User: A tryptophan sits in a loop of the site in question, near a strand rich in hydrophobic side chains. The protein is a bacterial BrnT family toxin, possibly just one domain of it, and the binder is a nanobody.

Target: MRCTFEWDEKKNLTNQKKHGISFEEAQYAFADKKKIILFDLIHSKSEKRYFCITQIKRGIITVRFTYRTKKLRIFGAAFWRAGRKKYLVR

Starting nanobody: QVQLQESGGGLVQAGGSLRLSCAASGSTSRIYSMGWYRQAPGKEREQVAGIDDDGNTEYADSVKGRFTISRDNDTVYLQMNSLKPEDTAVYYCAAAQIVYASPFGIPPYWGQGTQVTVSS

This is the structural model for those sequences.
Amino acid sequence: MRCTFEWDEKKNLTNQKKHGISFEEAQYAFADKKKIILFDLIHSKSEKRYFCITQIKRGIITVRFTYRTKKLRIFGAAFWRAGRKKYLVR
Amino acid sequence: QVQLQESGGGLVQAGGSLRLSCAASGSTSRIYSMGWYRQAPGKEREQVAGIDDDGNTEYADSVKGRFTISRDNDTVYLQMNSLKPEDTAVYYCAAAQIVYASPFGIPPYWGQGTQVTVSS
């Protein structure tokens, strides 16, 4: 149930440049009790991929991640319009 | 438990068309994404097309322009035009539902598959 987080630091820096979101900020947002975990049906081939739709102070973000043994590997985080809609409309 | 029932498979000549259907039942949560995968003998299962609950679609490059995915509530369709022998495979329906209380999500549901055979 409890996990530690990991990521590729180069992807973290790229994500900050492109989207203004660090993976450090994204991991912290997993504490949101209202978060939504969705399976990424379209992009899960050999490795199962997921979205975590979660609230941070600046808005609602979507974090892209996969499960590893006892870790969550973050590989993207952005403001996703459709994800915000799913978070707000329940 | 979500149950997926595929239909519409069969034998068709190259250049022909088929329309696959898949109805989901038994869901207690909103199904936000549905899609089609296929697996030919001796090959790995591959994504064919997907559609979310806002109507956004994705297609494998090999089927773009020939296949069209559509959705009506919890029923997904795949219109397959200009079929080629390379499209011969078992086609699987898949569905993913929203899970609010699970920190690890629920795996997608899969149908049992429907055979599509395209003869030359």
């Amino acid at each position: 149930m409890r996990c530690t987080f990991e990521w590729d630091e180069k992807k973290n820096l790229t994500n900050q440049k492109k989207h203004g979101i660090s993976f450090e900020e994204a991991q912290y947002a997993f504490a949101d009790k209202k978060k939504i975990i969705l399976f990424d049906l379209i992009h899960s081939k050999s490795e199962k991929r997921y979205f975590c739709i979660t609230q941070i102070k600046r808005g609602i973000i979507t974090v892209r991640f996969t499960y590893r043994t006892k870790k969550l590997r973050i590989f993207g985080a952005a403001f996703w319009r459709a994800g915000r809609k799913k978070y707000l409309v329940r | 438990q979500v149950q997926l029932q595929e239909s519409g498979g069969g034998l068709v000549q190259a250049g022909g068309s088929l329309r696959l259907s898949c109805a989901a039942s038994g869901s207690t949560s909103r199904i936000y994404s549905m899609g089609w995968y296929r697996q030919a003998p001796g090959k790995e299962r591959e994504q064919v097309a997907g559609i979310d609950d806002d109507g956004n679609t994705e297609y494998a490059d090999s089927v773009k322009g020939r296949f069209t995915i559509s959705r009506d509530n919890d029923t997904v369709y795949l219109q397959m035009n200009s079929l080629k022998p390379e499209d011969t495979a078992v086609y699987y329906c898949a569905a993913a539902q929203i899970v609010y209380a699970s920190p690890f999500g629920i795996p997608p549901y899969w149908g049992q598959g429907t055979q599509v055979t395209v003869s030359s």

How should I read the swaps, which a script chooses?

Reply: All structures and binding changes here are computed predictions, not observations. Each candidate is built on and compared with the reference, the best design so far. Swaps are in the nanobody, numbered sequentially along its chain. The starting design has no reliable placement on the toxin.

User: What does p.Gly50Asp do in CDR2?

Reply: It is predicted to be harmful. Neither version settles into a dependable pose, so contacts cannot say why.

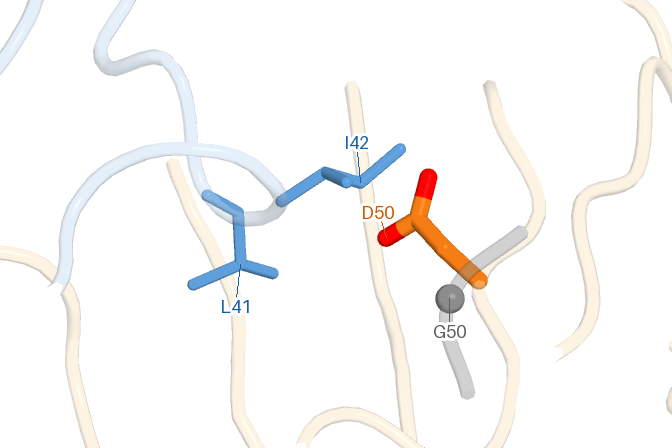
The p.Gly50Asp swap near target Leu41 and Ile42, with the old side chain gray, the new one orange and target residues blue. Here and below, any dashes link polar atoms that lie close in one sampled model; the discussion ignores those that don't recur across predictions.

User: And p.Pro108Ile in CDR3?

Reply: Predicted binding is about the same. Trading the rigid ring for a branched side chain leaves the placement uncertain.

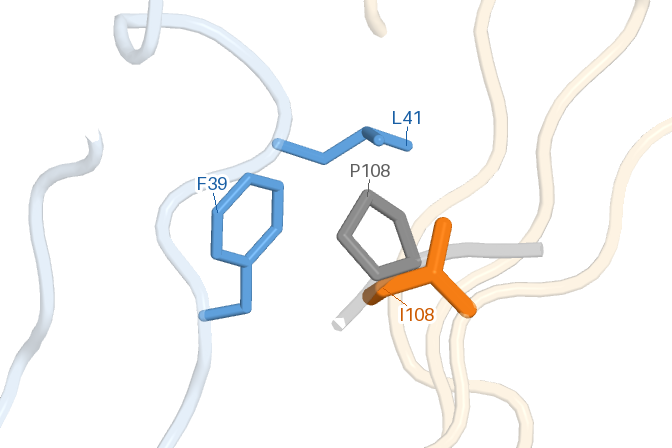
The p.Pro108Ile swap with target Phe39 and Leu41.

User: What about p.Phe104Pro in that loop?

Reply: The predicted effect is neutral. With neither version convincingly docked, this says little about the aromatic ring's value.

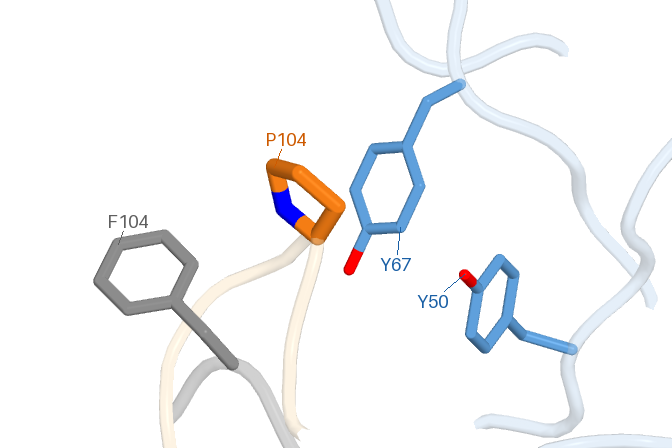
The p.Phe104Pro swap with target Tyr50 and Tyr67, the old binder laid onto the new pose.

User: Suppose CDR3 takes p.Ala94Glu, p.Val99Ala and p.Tyr100Lys together?

Reply: That candidate ranks lower. The pose stays unresolved, and no single swap can be blamed.

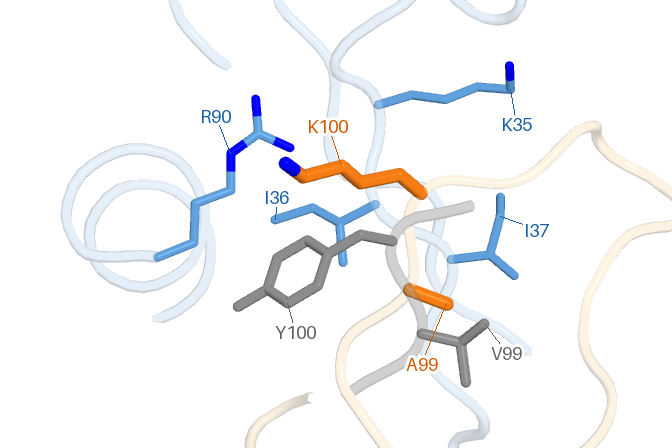
The p.Tyr100Lys and p.Val99Ala swaps with target Lys35, Ile36, Ile37 and Arg90.

User: How does p.Ala96Val fare in CDR3?

Reply: It is predicted to boost binding and becomes the reference. A credible pose emerges, with Val96 resting against target Phe39 and Leu41. Its extra methyl groups probably fill a hydrophobic space that alanine cannot.

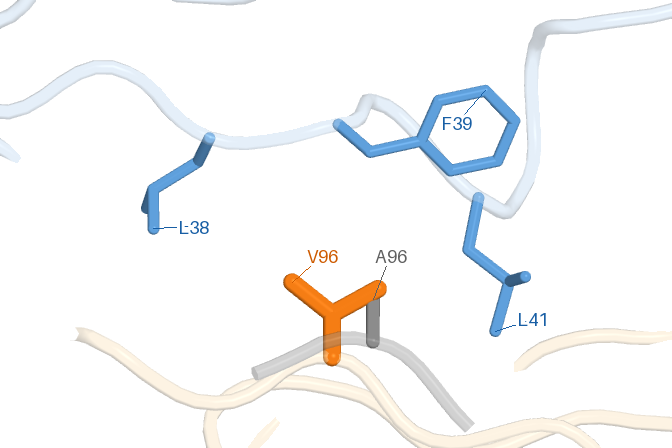
The p.Ala96Val swap with target Leu38, Phe39 and Leu41.

User: What happens with p.Gly105Asp, further along CDR3?

Reply: Predicted binding is weaker. Gly105 grazes target Ile37, and with aspartate the pose becomes unreliable. In this version of the loop, a charged side chain may be hard to accommodate.

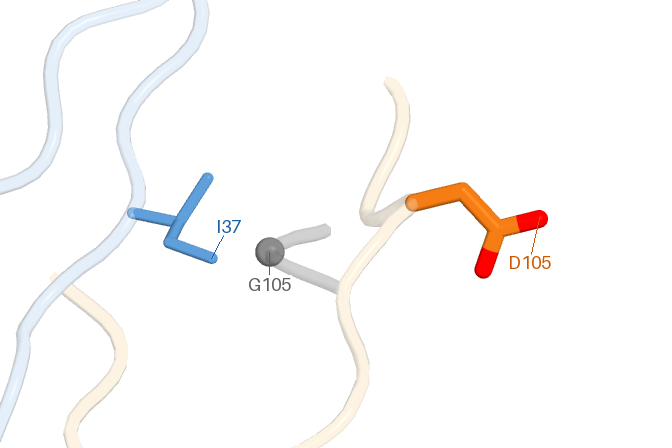
The p.Gly105Asp swap with target Ile37, the variant laid onto the earlier design's pose.

User: And p.Gln97Glu, also in CDR3?

Reply: The predicted effect is negative. Gln97 only brushes target Leu38, yet glutamate unsettles the whole placement. The shapes are similar, so the added charge is the likely cause.

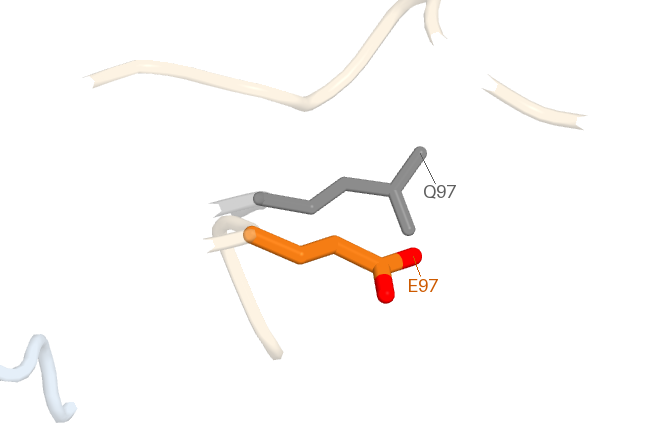
The p.Gln97Glu swap, with no target residue close enough to draw.

User: What does p.Thr28Ile do in CDR1?

Reply: It is predicted to be harmless, and the reference stays. Neither residue keeps steady contact with the toxin. Contacts appear elsewhere, including binder Tyr32 against the site's tryptophan, Trp80, without lifting the ranking.

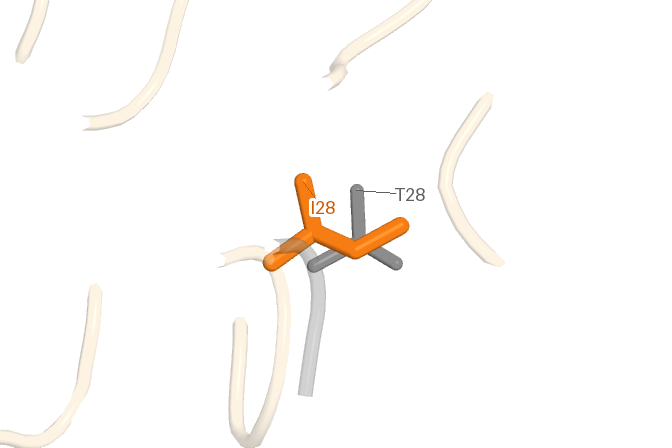
The p.Thr28Ile swap, with no target residue near enough to show.

User: How about p.Ser33Gly in the same loop?

Reply: This is predicted to diminish binding. Ser33 sits against target Leu41, which glycine scarcely reaches. Binder Tyr32 gains a hydrogen bond to the backbone of target Phe39, apparently too little to compensate.

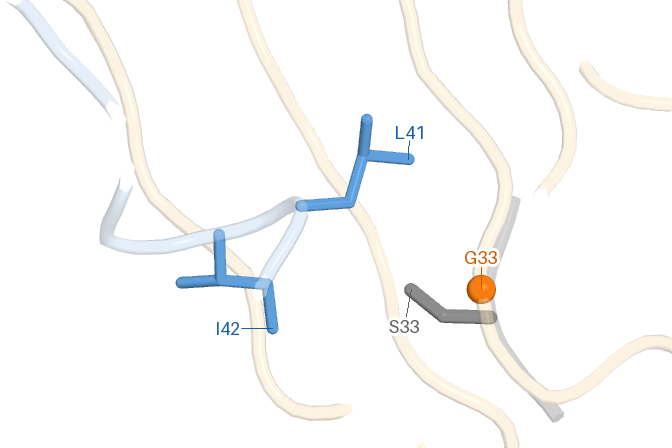
The p.Ser33Gly swap with target Leu41 and Ile42.

User: Back in CDR3, what about p.Val96Ile?

Reply: It ranks far lower. Valine's fit against target Phe39 and Leu41 gives way to an uncertain pose. The space seems tightly sized, with alanine too small and isoleucine too large.

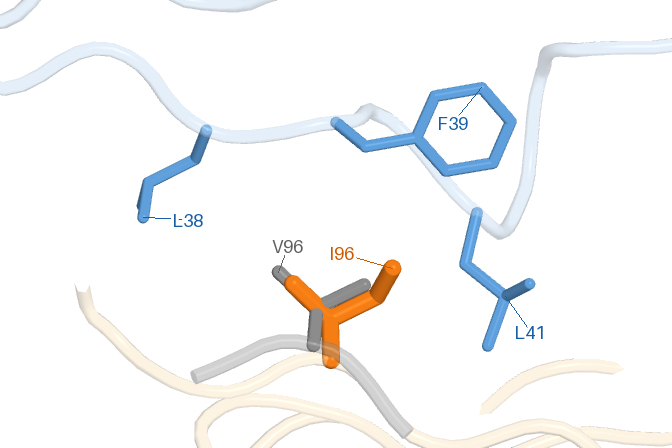
The p.Val96Ile swap with target Leu38, Phe39 and Leu41.

User: And p.Tyr100Gly in that loop?

Reply: The swap is predicted to be harmful. Tyr100 lies against target Ile36 and Arg90 and hydrogen-bonds to the backbone of Lys86 and Val89. Glycine loses those bonds and merely skims Ile36 and Arg90. Despite new contacts from its neighbors, this position seems to need a long side chain that can donate hydrogen bonds.

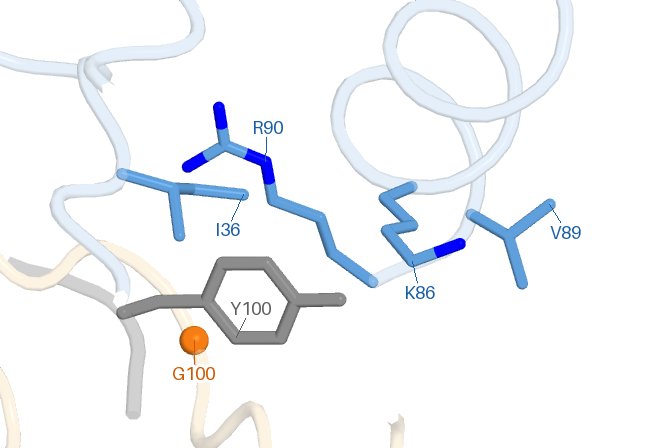
The p.Tyr100Gly swap with target Ile36, Lys86, Val89 and Arg90.

User: What comes of p.Asp54Tyr in CDR2?

Reply: Predicted binding is essentially unchanged, so it is not kept. Aspartate lightly touches target Ala82 and Lys85, while tyrosine leans on Ala82. That contact may be too peripheral to matter.

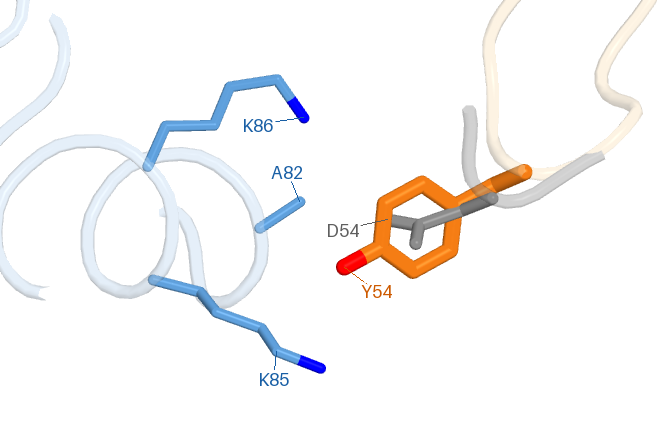
The p.Asp54Tyr swap with target Ala82, Lys85 and Lys86.

User: And p.Gly35Glu in CDR1?

Reply: The predicted effect is strongly negative. Gly35 just reaches target Leu41, and glutamate leaves no trustworthy pose. A long, charged side chain probably crowds that leucine.

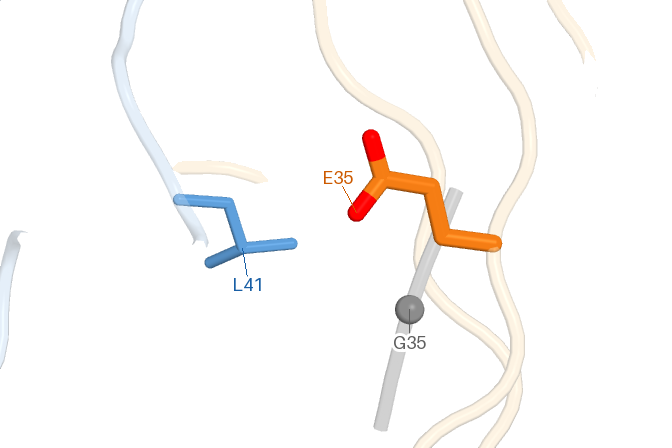
The p.Gly35Glu swap with target Leu41.

User: What if p.Asp52Asn in CDR2 joins p.Tyr100Arg and p.Ala101Gly in CDR3?

Reply: Predicted binding is stronger, and all three enter the reference. Asn52 rests on target Ile42, where aspartate has no steady contact. Like tyrosine, Arg100 contacts target Ile36 and bonds to the Val89 backbone, but its other hydrogen bonds go to the backbone of Lys34 and Tyr87 rather than Lys86. Gly101 turns alanine's faint contact with target Lys35 into a hydrogen bond between backbones.

Binder Arg30 also engages target Lys86 and Val89, and Tyr32 meets Trp80, while Ala94 leaves Leu41. The credit cannot be assigned to one swap.

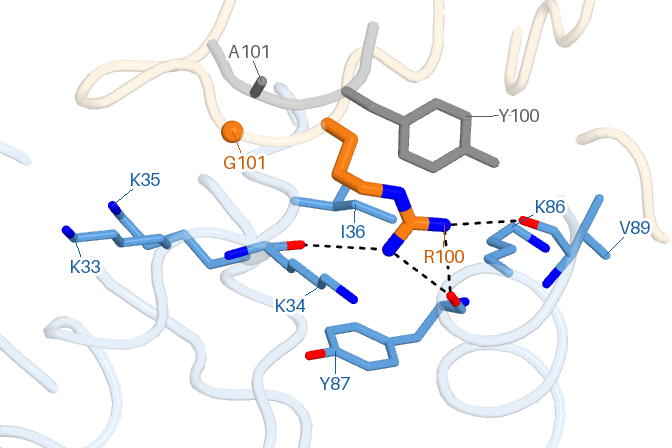
The p.Tyr100Arg and p.Ala101Gly swaps with target Lys33, Lys34, Lys35, Ile36, Lys86, Tyr87 and Val89.

User: From there, what does p.Gly101Asn do?

Reply: It ranks about level, so glycine stays. Asparagine keeps the bond to target Lys35 and adds contact with Lys33. That bond uses only backbone atoms, which may explain why either residue serves.

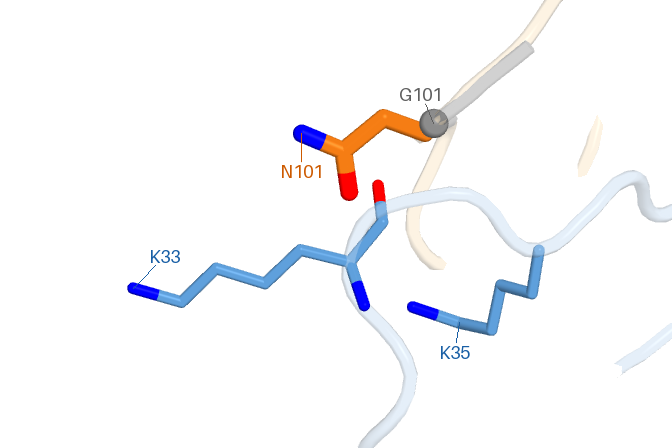
The p.Gly101Asn swap with target Lys33 and Lys35.

User: And p.Asn52Ala in CDR2?

Reply: This candidate ranks lower. Alanine hardly reaches target Ile42, and binder Glu58 loses contact with His43, although Ala94 regains Leu41. Asparagine's greater reach probably helps hold this target loop.

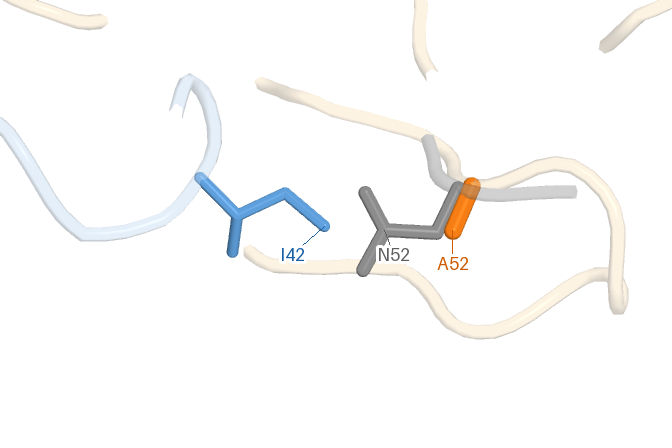
The p.Asn52Ala swap with target Ile42.

User: What does p.Gly105Asp do on the current reference?

Reply: Here it is predicted to be helpful, and it is carried forward. Where glycine grazes target Ile37, Asp105 lies against Tyr67. Binder Val96 gains target Leu38, and Ser102 contacts Ile37 and hydrogen-bonds to its backbone. Binder Gln47 and Glu58 lose their links to Leu41 and His43, respectively.

The same swap ranks lower on the earlier reference, so the intervening three swaps may position CDR3 to accept it.

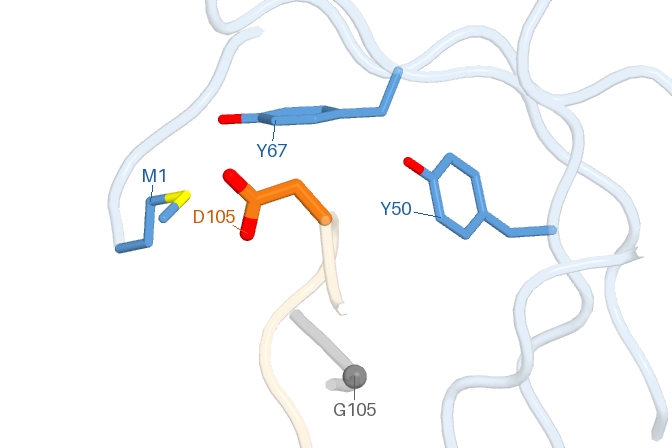
The p.Gly105Asp swap with target Met1, Tyr50 and Tyr67, the old binder laid onto the new pose.

User: How do p.Phe104Ile, p.Asp105Glu and p.Pro108Lys fare together in CDR3?

Reply: Predicted binding is much weaker. In the reference, Phe104 nestles among target Cys3, Phe30, Lys35, Tyr67 and Leu72, Asp105 meets Tyr67, and Pro108 lies on Phe39. The candidate has no dependable pose. Losing the ring or putting a charge beside Phe39 could each contribute, but no swap is isolated.

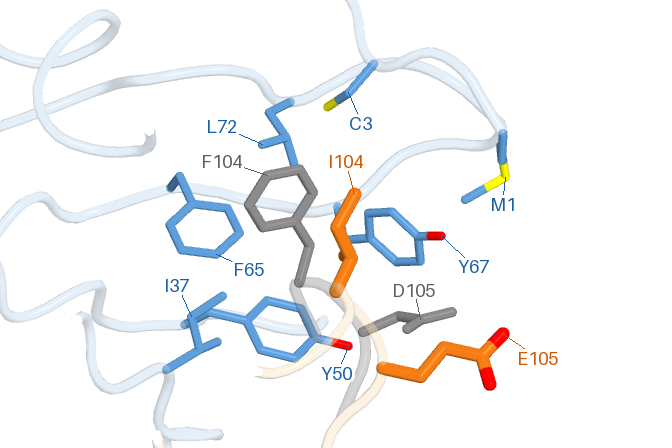
The p.Phe104Ile and p.Asp105Glu swaps with target Met1, Cys3, Ile37, Tyr50, Phe65, Tyr67 and Leu72.

User: And p.Val99Leu, p.Arg100Gly and p.Gly101Pro in the same loop?

Reply: Together they are predicted to diminish binding sharply, and the pose becomes unreliable. Val99 only skims target Lys35, Ile36 and Ile37, but its neighbors do more. Glycine cannot replace Arg100's reach to the target's Tyr87 and Val89 backbone, and proline lacks the amide hydrogen that Gly101 may offer Lys35. Their separate effects remain unknown.

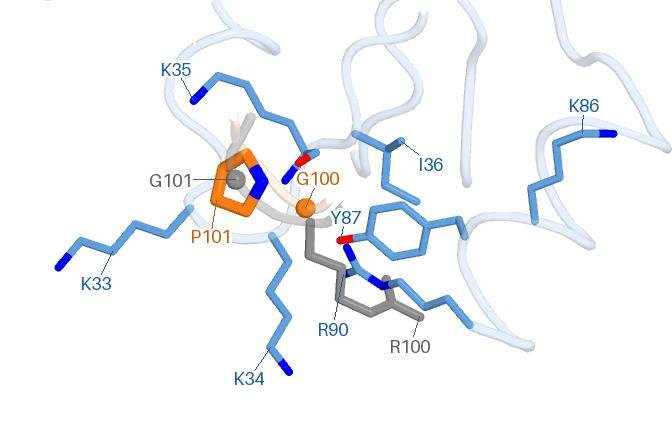
The p.Arg100Gly and p.Gly101Pro swaps with target Lys33, Lys34, Lys35, Ile36, Lys86, Tyr87 and Arg90.

User: Which design comes out best?

Reply: The one carrying p.Asp52Asn, p.Ala96Val, p.Tyr100Arg, p.Ala101Gly and p.Gly105Asp. It ranks far higher than the start, with a moderately confident predicted interface.

Its sequence: QVQLQESGGGLVQAGGSLRLSCAASGSTSRIYSMGWYRQAPGKEREQVAGINDDGNTEYADSVKGRFTISRDNDTVYLQMNSLKPEDTAVYYCAAVQIVRGSPFDIPPYWGQGTQVTVSS

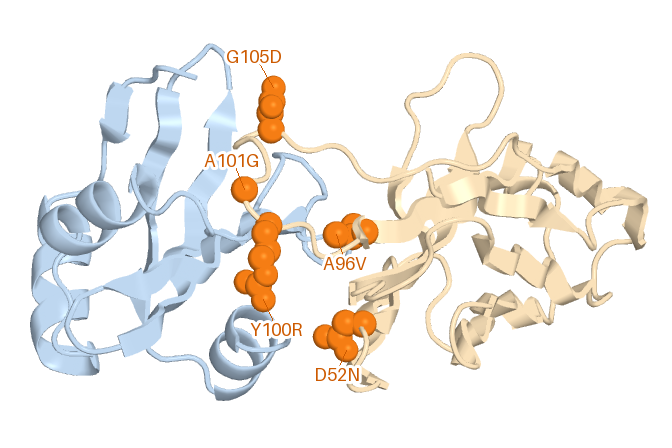
The whole final complex, with the target pale blue, the binder pale orange and side chains that differ from the start as orange spheres.

User: So what does this target want from a binder?

Reply: The predictions favor a CDR3 that covers the target's hydrophobic stretch from Ile36 to Leu41. Binder position 96 wants valine's size, supported by Ile98, Ile106 and Pro108, while the aromatic Phe104 occupies the patch around target Phe30, Tyr67 and Leu72.

They also favor hydrogen bonds to the target's backbone, from a long donor such as arginine at binder position 100, the main chain at 101, and Ser102. Asparagine suits position 52 better than alanine, and aspartate suits 105 only in the later background. Around this core, binder Tyr32 meets target Trp80, framework Tyr37 and Gln47 bond to the backbone of Leu41 and Ile42, and Asp53 and Glu58 form salt bridges with target Lys86 and Lys45, respectively, though none of these is tested by a swap.

The swaps to avoid, by these predictions, are those that put acidic residues at binder positions 35, 50 or 97, enlarge Val96 to isoleucine, or strip the side chain from position 33 or 100.